# Fitting a nanobody to the ribonuclease VapC

The starting design is a nanobody that sits against a mostly helical face of the ribonuclease VapC from Sphingomonadales.

Target sequence: MTQVAYLLDTNVCIDFLLGRSARLAERMAAEFDRLSVSAVTAAELRVGNRGSSDPVGDLRRVDTFLALLNILPFDDAAAQTYAEMVRQVGVRRRGFDRLIGAQAMASAMVLVTRNEKDFADIPGLTVEDWSA

Starting design: EVQLVESGGGLVQPGGSLRLSCAASGFTFSVAFMSWVRQAPGKGLEWVAVIGFNDSKKDYVDSVKGRFTISRDNAKKSLYLQMNSLRAEDTAVYYCARGFMPRGRNSDDSDDVRGQGTLVTVSS

Structure prediction before any mutation:
Amino acid sequence: MTQVAYLLDTNVCIDFLLGRSARLAERMAAEFDRLSVSAVTAAELRVGNRGSSDPVGDLRRVDTFLALLNILPFDDAAAQTYAEMVRQVGVRRRGFDRLIGAQAMASAMVLVTRNEKDFADIPGLTVEDWSA
Amino acid sequence: EVQLVESGGGLVQPGGSLRLSCAASGFTFSVAFMSWVRQAPGKGLEWVAVIGFNDSKKDYVDSVKGRFTISRDNAKKSLYLQMNSLRAEDTAVYYCARGFMPRGRNSDDSDDVRGQGTLVTVSS
């Protein structure tokens, strides 16, 4: 697993799990050997949806999905990158997107997100929207 | 309409082998993860294996690792499970599923697609 080029954000993973975009699935298939998810995303997916009628089944689906992807730990290099980012552009009130963005930058990955504008103020971060 | 049709089950002795097949239609097979799940008599569904968009990434439940191999042929829209060194505890109805482990019958998720199953009986 030495060529990891893309980091999927949490909403992209949810969209794939729920089958919400054919274009997303096509790009994920094309880039399959280069996909990672953040350990932060893995945590968010495992927390799941409070309104689920089958939370045990949902967790099993999440775990089978995660088993086929490289889970990128949040390490000290990502922490250093996060600190530099926050000093330049500030902290968001909620969410984990700046942590995940810092991981993508620290690992020289493209962040896959459906909300490119949420990252537009972060210099040095490359983003793509695969759902169009 | 989405269809999955399993075949290849049967009666086999312990230590024997079977190859299950699943023919898929009604969706773009190559952009879907695929799974095998099984249900032993009187038990719930158990996830057995998952395969990504091609044969390069696969995972298995621990009890079958080293004995079972999941594979796919995207040109034929087919999913396979090679089962070797079969044991009595492998006796179950085996289902092919699009995506991941199917949720229960009350799910509104359109990705809960599986076939009718094929029975594997491992017995002397």
């Amino acid at each position: 697993m030495t060529q990891v080029a893309y980091l999927l954000d949490t909403n992209v993973c949810i969209d794939f799990l729920l089958g919400r975009s054919a274009r997303l699935a096509e790009r994920m298939a094309a880039e399959f050997d280069r996909l990672s998810v953040s350990a932060v995303t893995a945590a968010e997916l495992r927390v799941g949806n409070r309104g689920s009628s089958d939370p045990v089944g949902d967790l099993r689906r999440v775990d089978t999905f995660l088993a086929l992807l490289n889970i990128l730990p949040f390490d000290d290099a990502a922490a250093q990158t996060y600190a530099e980012m926050v000093r330049q552009v500030g902290v968001r009130r909620r969410g984990f997107d700046r942590l995940i963005g810092a991981q993508a930058m620290a690992s020289a990955m493209v962040l896959v997100t459906r909300n490119e504008k949420d990252f537009a103020d972060i210099p040095g971060l490359t983003v793509e929207d695969w759902s169009a | 309409e989405v269809q999955l049709v399993e075949s290849g089950g049967g009666l086999v002795q312990p230590g024997g082998s079977l190859r299950l097949s699943c023919a898929a239609s009604g969706f773009t097979f190559s952009v879907a993860f695929m799974s095998w799940v099984r249900q032993a008599p009187g038990k719930g569904l158990e996830w057995v294996a998952v395969i990504g968009f091609n044969d390069s990434k696969k995972d298995y439940v621990d009890s079958v690792k080293g004995r079972f191999t999941i594979s796919r042929d995207n040109a034929k829209k087919s999913l396979y499970l090679q089962m070797n060194s079969l044991r009595a505890e492998d006796t179950a109805v085996y289902y092919c599923a699009r995506g991941f482990m199917p949720r229960g019958r009350n799910s509104d998720d359109s990705d809960d697609v599986r076939g009718q199953g094929t029975l594997v009986t491992v017995s002397s």

Every structure here is a computed model, and calculation, not measurement, decides whether a substitution strengthens binding, weakens it or leaves it alone. Residues are numbered sequentially along each chain, without an antibody numbering scheme.

The binder's Phe33 in CDR1 and Phe53 in CDR2 cover a hydrophobic patch around target Phe16 and Phe32. In CDR3, Phe100 lies against target Leu17, Arg61, Thr64 and Phe65, while binder Arg103 and Asp109 form salt bridges with target Asp58 and Arg61, respectively. Each new design is compared with the working design, the best one so far.

## CDR2 and CDR3 on the helical face

What does p.Asn54Trp do in CDR2?

Prediction: A large loss. Binder Asn54 only grazes target Phe32, and with tryptophan the complex cannot be modelled reliably. The indole may be too bulky, though so light a contact explains little.

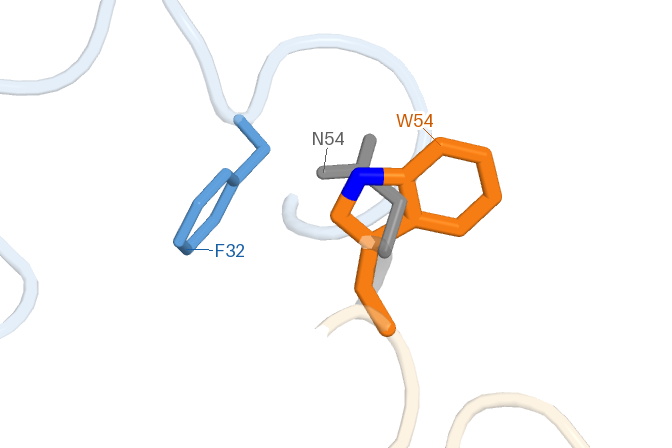
The p.Asn54Trp site beside target Phe32, with the old side chain gray, the new one orange and the target's residues blue. Here and below, any dashes link polar atoms that lie close in one sampled model; a bond that most other predictions lack is treated as absent in the text.

How does p.Phe100Gln fare in CDR3?

Prediction: It comes out ahead, and Gln100 enters the working design. Glutamine gives up the ring's contacts with target Arg61, Thr64 and Phe65, keeps Leu17 and adds Phe16. Next door, binder Met101 gains a backbone-to-backbone hydrogen bond with target Leu17 and trades target Arg60 for Arg61. Binder Arg103 no longer sits near the like charge of target Arg61, although binder Ser56 loses its hydrogen bond to target Asp33. The slimmer, polar side chain may let the loop settle more comfortably.

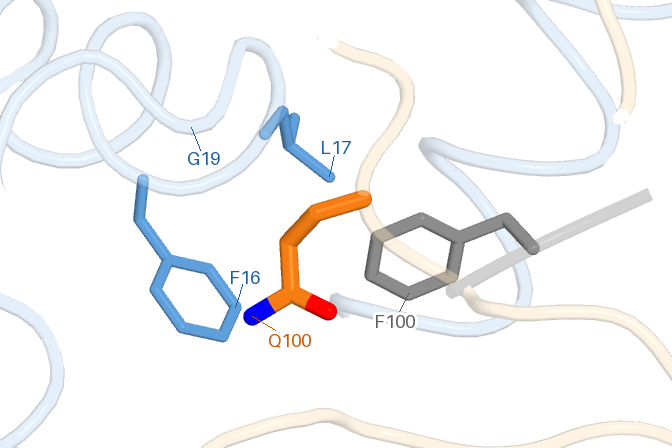
The p.Phe100Gln site with target Phe16, Leu17 and Gly19, the old binder overlaid on the new pose.

What follows from p.Lys57Trp in CDR2?

Prediction: The calculation strongly disfavors it. Binder Lys57 rests on target Phe32 and Leu68 and hydrogen bonds to the Phe32 backbone. The variant has no dependable placement, perhaps because a rigid indole cannot follow lysine's flexible path.

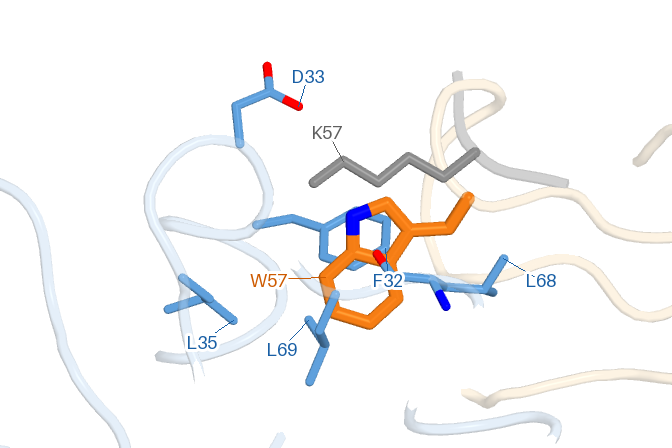
The p.Lys57Trp variant laid onto the earlier pose, near target Phe32, Asp33 and Leu68.

How do p.Phe53Asp in CDR2 and p.Asp111Leu in CDR3 perform together?

Prediction: They come out far behind. Binder Phe53 contacts target Phe16, Met28, Ala29 and Phe32, whereas binder Asp111 has no consistent partner. No convincing complex emerges. Putting a charge in that greasy patch is the likelier cause, but the pair does not isolate it.

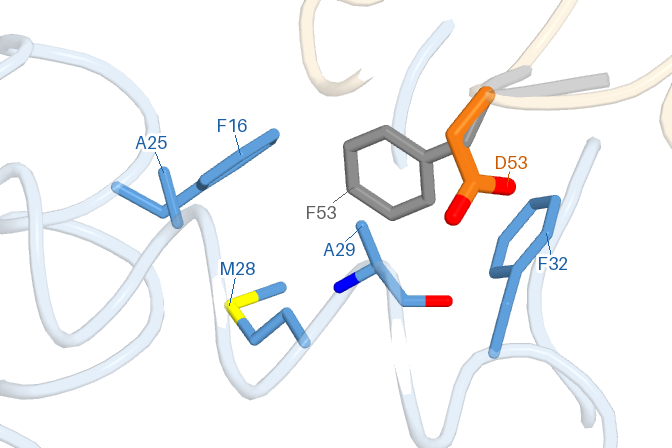
The p.Phe53Asp site on the earlier pose, among target Phe16, Met28, Ala29 and Phe32.

What about p.Gln100Ile with p.Pro102Thr, both in CDR3?

Prediction: Computed affinity decreases. The binder shifts, and Ile100 contacts target Arg61, Thr64 and Phe65 instead of Phe16 and Leu17. Binder Thr102 reaches target Arg60, where proline had no lasting contact, but the hydrogen bonds from binder Lys57 and Met101 disappear. A hydrophobic residue at 100 may draw the loop back toward its starting arrangement.

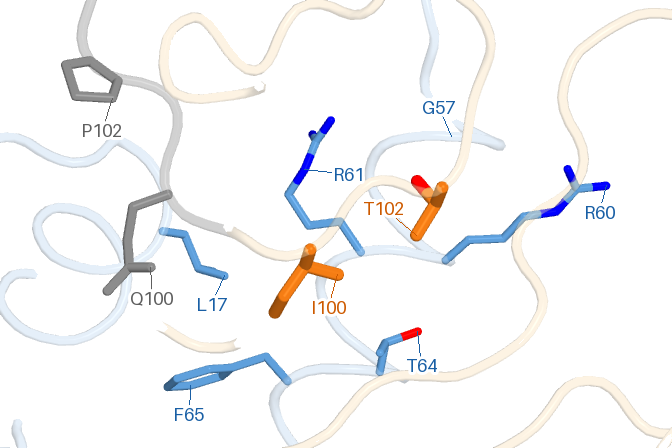
The p.Gln100Ile and p.Pro102Thr sites with target Arg60, Arg61, Thr64 and Phe65, the old binder overlaid on the new pose.

## CDR1 and its target neighbors

Does p.Val31Ala make a difference?

Prediction: It comes out about level, and the working design keeps valine. Both side chains touch target Ala25 and Glu26. Binder Lys57 and Met101 lose their hydrogen bonds, while binder Gln100 exchanges target Leu17 for Thr64 and Phe65, possibly in compensation.

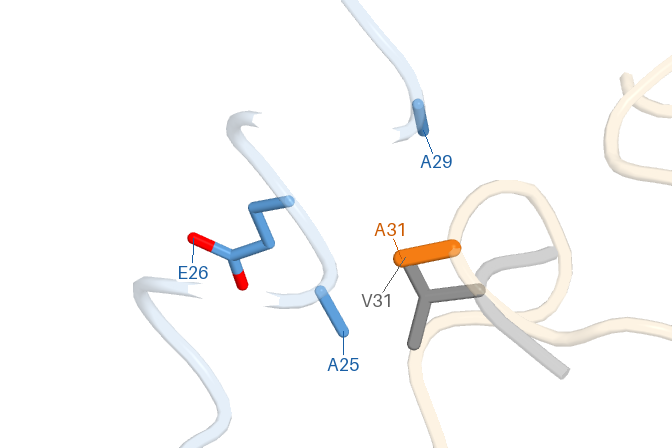
The p.Val31Ala site against target Ala25, Glu26 and Ala29.

And p.Phe33Val, two residues along?

Prediction: It is computed to be highly unfavorable. Binder Phe33 spans target Phe16, Phe32, Phe65 and Leu68, but valine reaches only Phe16 and Leu68. Binder Lys57 also loses its hydrogen bond. Valine seems too short to fill this aromatic cluster.

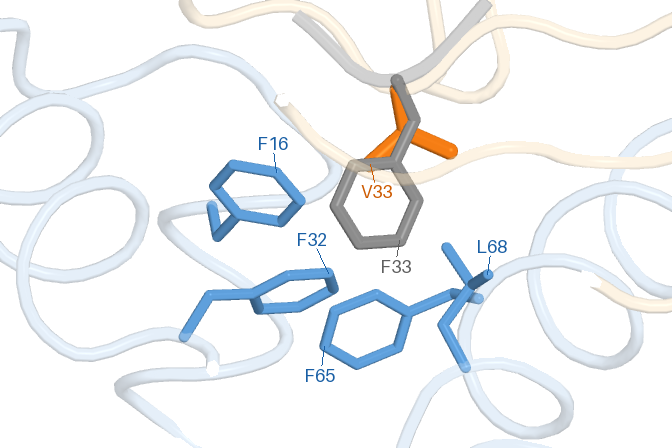
The p.Phe33Val site among target Phe16, Phe32, Phe65 and Leu68.

## Around target Phe32, Phe65 and Leu68

What happens when p.Gly52Trp in CDR2 accompanies p.Asp111Thr in CDR3?

Prediction: Expected affinity decreases sharply. Binder Gly52 brushes target Phe32 and Leu68, and binder Asp111 holds no regular contact. The variant cannot be placed with confidence, suggesting that there is little room for a side chain at 52.

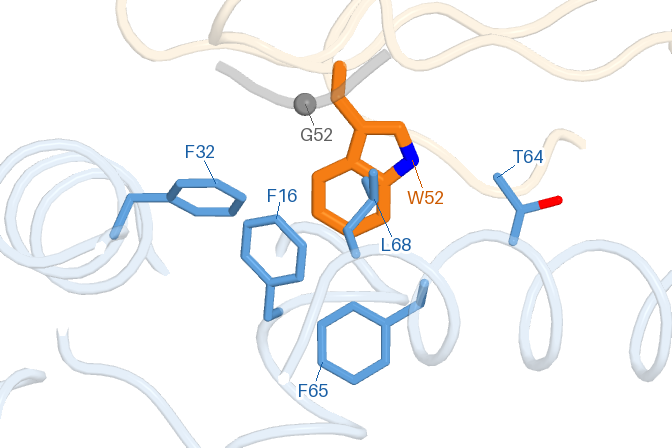
The p.Gly52Trp site with target Phe16, Phe32, Phe65 and Leu68.

Where does the CDR3 pair p.Gln100Leu and p.Asp112Tyr land?

Prediction: Far behind the working design. Like isoleucine, Leu100 leaves target Phe16 and Leu17 for Arg61, Thor64 and Phe65. The binder moves, its Lys57 and Met101 hydrogen bonds break, and its Arg103 again approaches target Arg61. Neither residue at binder position 112 engages the target consistently here, though that substitution may still contribute.

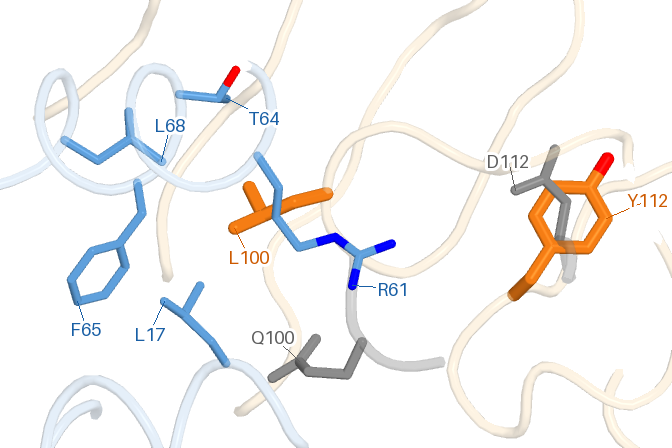
The p.Gln100Leu and p.Asp112Tyr design near target Arg61, Thr64 and Phe65, the old binder overlaid on the new pose.

How does p.Gly52Glu in CDR2 combine with p.Asp108Arg in CDR3?

Prediction: The pair is heavily disfavored. The binding mode becomes uncertain. Glutamate would bring charge beside the nonpolar target Phe32 and Leu68, while the charge reversal at binder position 108 removes no stable contact.

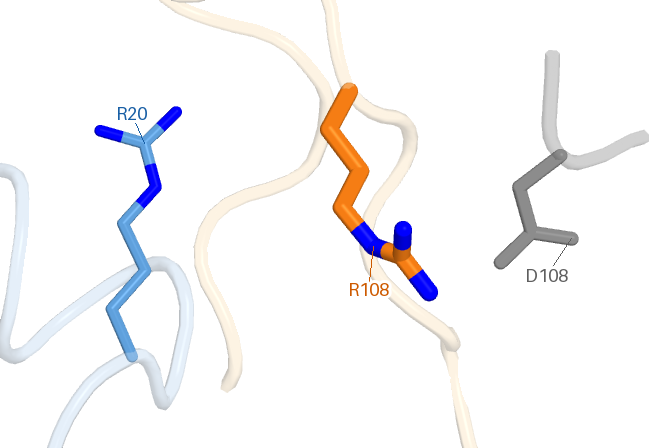
The p.Asp108Arg site on the earlier pose, near target Arg20.

What is the effect of p.Lys57Met in CDR2?

Prediction: A large computed loss. Methionine still lies on target Phe32 and Leu68, but its side chain cannot donate the hydrogen bond. The binder repositions, its Thr28 gaining a hydrogen bond to target Glu26 while its Phe33 loses target Phe32 and Phe65. Since p.Val31Ala sheds the Lys57 bond at no evident cost, the disturbed aromatic packing may matter more.

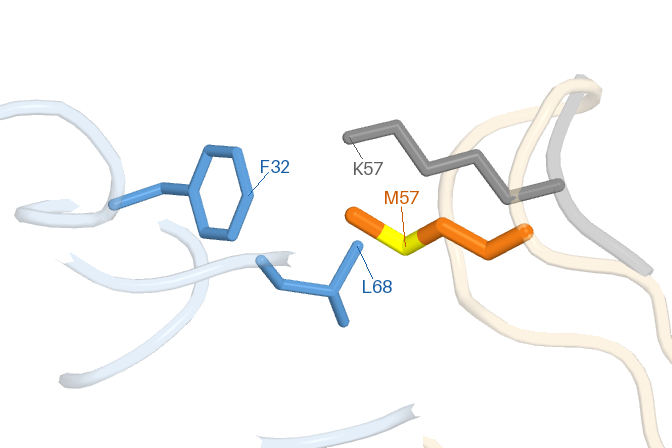
The p.Lys57Met site with target Phe32 and Leu68, the old binder overlaid on the new pose.

What comes of p.Phe33Trp in CDR1 plus p.Gly52Ala in CDR2?

Prediction: The design falls well behind, by a large margin. Both substitutions add bulk facing target Phe32 and Leu68, and no trustworthy pose results. Crowding is plausible, but either change could be responsible.

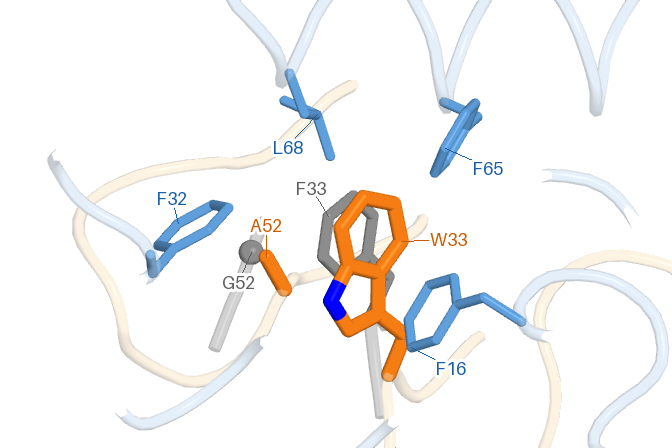
The p.Phe33Trp and p.Gly52Ala sites facing target Phe16, Phe32, Phe65 and Leu68.

## The hydrophobic patch and its borders

How does the calculation treat p.Val31Phe in CDR1 with p.Ile51Tyr in CDR2?

Prediction: As strongly unfavorable. Binder Val31 meets target Ala25 and Glu26, while binder Ile51 skims target Leu68. With two larger rings, the model finds no assured fit, leaving the cause unresolved.

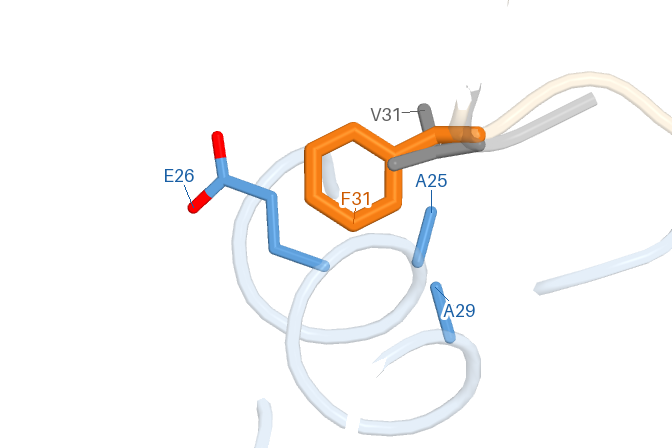
The p.Val31Phe site on the earlier pose, beside target Ala25, Glu26 and Ala29.

What do p.Phe53Trp in CDR2 and p.Asp112Ile in CDR3 bring?

Prediction: A steep decrease in modelled affinity. The complex is no longer well defined. Tryptophan may overfill the space between target Phe16, Met28, Ala29 and Phe32, although losing the charge of binder Asp112 could also count.

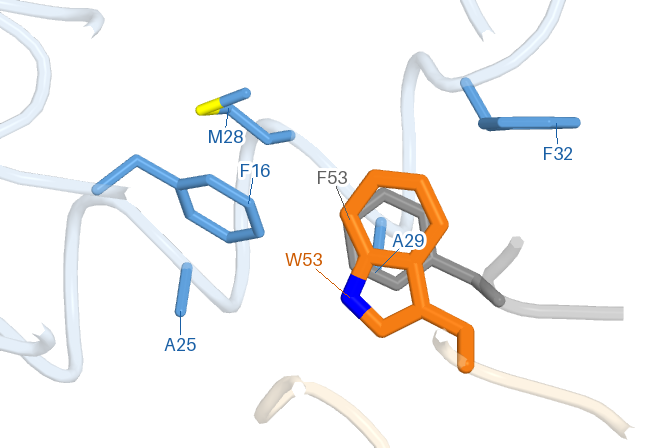
The p.Phe53Trp site among target Phe16, Met28, Ala29 and Phe32.

What does p.Gly52Glu do alone?

Prediction: It comes out far behind. Again there is no reliable pose, so glutamate is enough for a loss without p.Asp108Arg. Every replacement of binder Gly52 tried belongs to a strongly disfavored design, consistent with tight clearance against target Phe32 and Leu68.

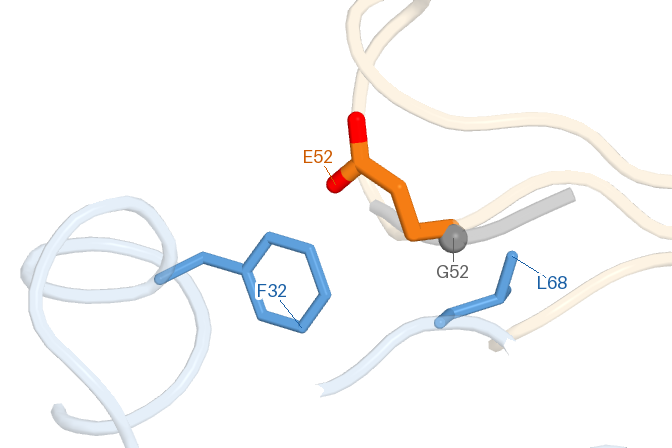
The p.Gly52Glu site next to target Phe32 and Leu68.

How about p.Val31His in CDR1 with p.Pro102Ser in CDR3?

Prediction: A gain, and both join the working design. His31 preserves the contacts with target Ala25 and Glu26. Unlike proline, Ser102 hydrogen bonds to target Ser53 and makes a backbone hydrogen bond with target Asp58, while binder Gln100 lets go of target Leu17. A small hydroxyl-bearing residue plausibly suits this polar edge, but neither substitution is tested alone.

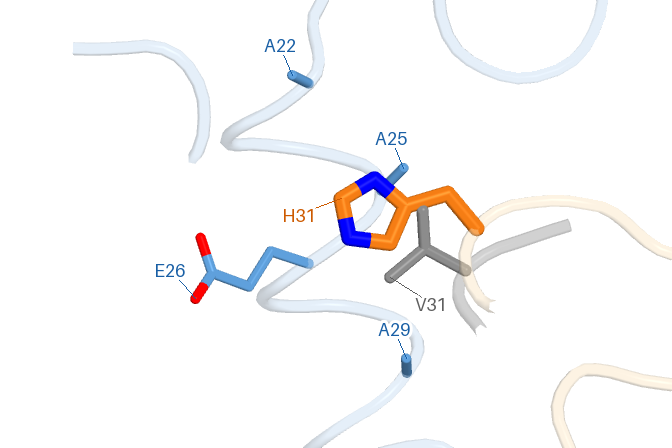
The p.Val31His site with target Ala22, Ala25, Glu26 and Ala29.

## The whole interface

The best design overall carries p.Val31His, p.Phe100Gln and p.Pro102Ser. It comes out far ahead of the start in the prediction, with a confidently modelled interface.

Final design: EVQLVESGGGLVQPGGSLRLSCAASGFTFSHAFMSWVRQAPGKGLEWVAVIGFNDSKKDYVDSVKGRFTISRDNAKKSLYLQMNSLRAEDTAVYYCARGQMSRGRNSDDSDDVRGQGTLVTVSS

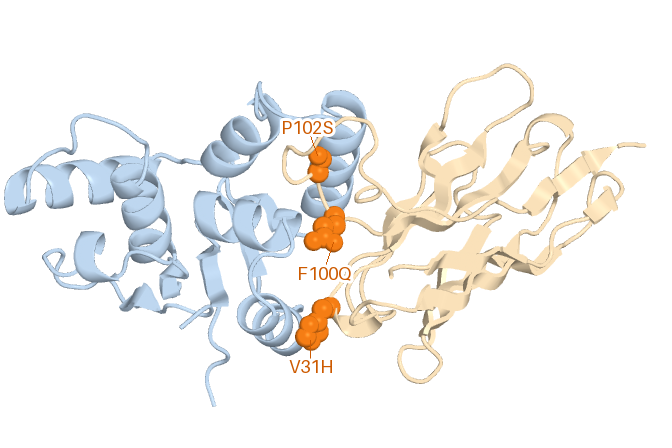
The final complex, with the target pale blue, the binder pale orange and side chains that differ from the start as orange spheres.

The predictions favor a closely fitted core: binder Phe33 and Phe53 on the target's hydrophobic patch, glycine at 52 for clearance, and lysine at 57 along target Phe32 and Leu68, even though its hydrogen bond is absent from the final model. Binder position 31 is more forgiving, accommodating alanine, valine or histidine.

In CDR3, they favor polar residues at 100 and 102. In the final model, binder Gln100 touches target Leu18 and makes a backbone hydrogen bond with target Arg61. Binder Met101 pairs backbones with target Leu17, and binder Ser102 bonds to target Ser53 and Asp58. Binder Asp112 now forms salt bridges with target Arg60 and Arg61, which suggests keeping it acidic despite the nearby target Asp54.

The calculations argue against adding bulk or negative charge in the CDR2 core, shrinking binder Phe33, or returning a hydrophobic side chain to position 100.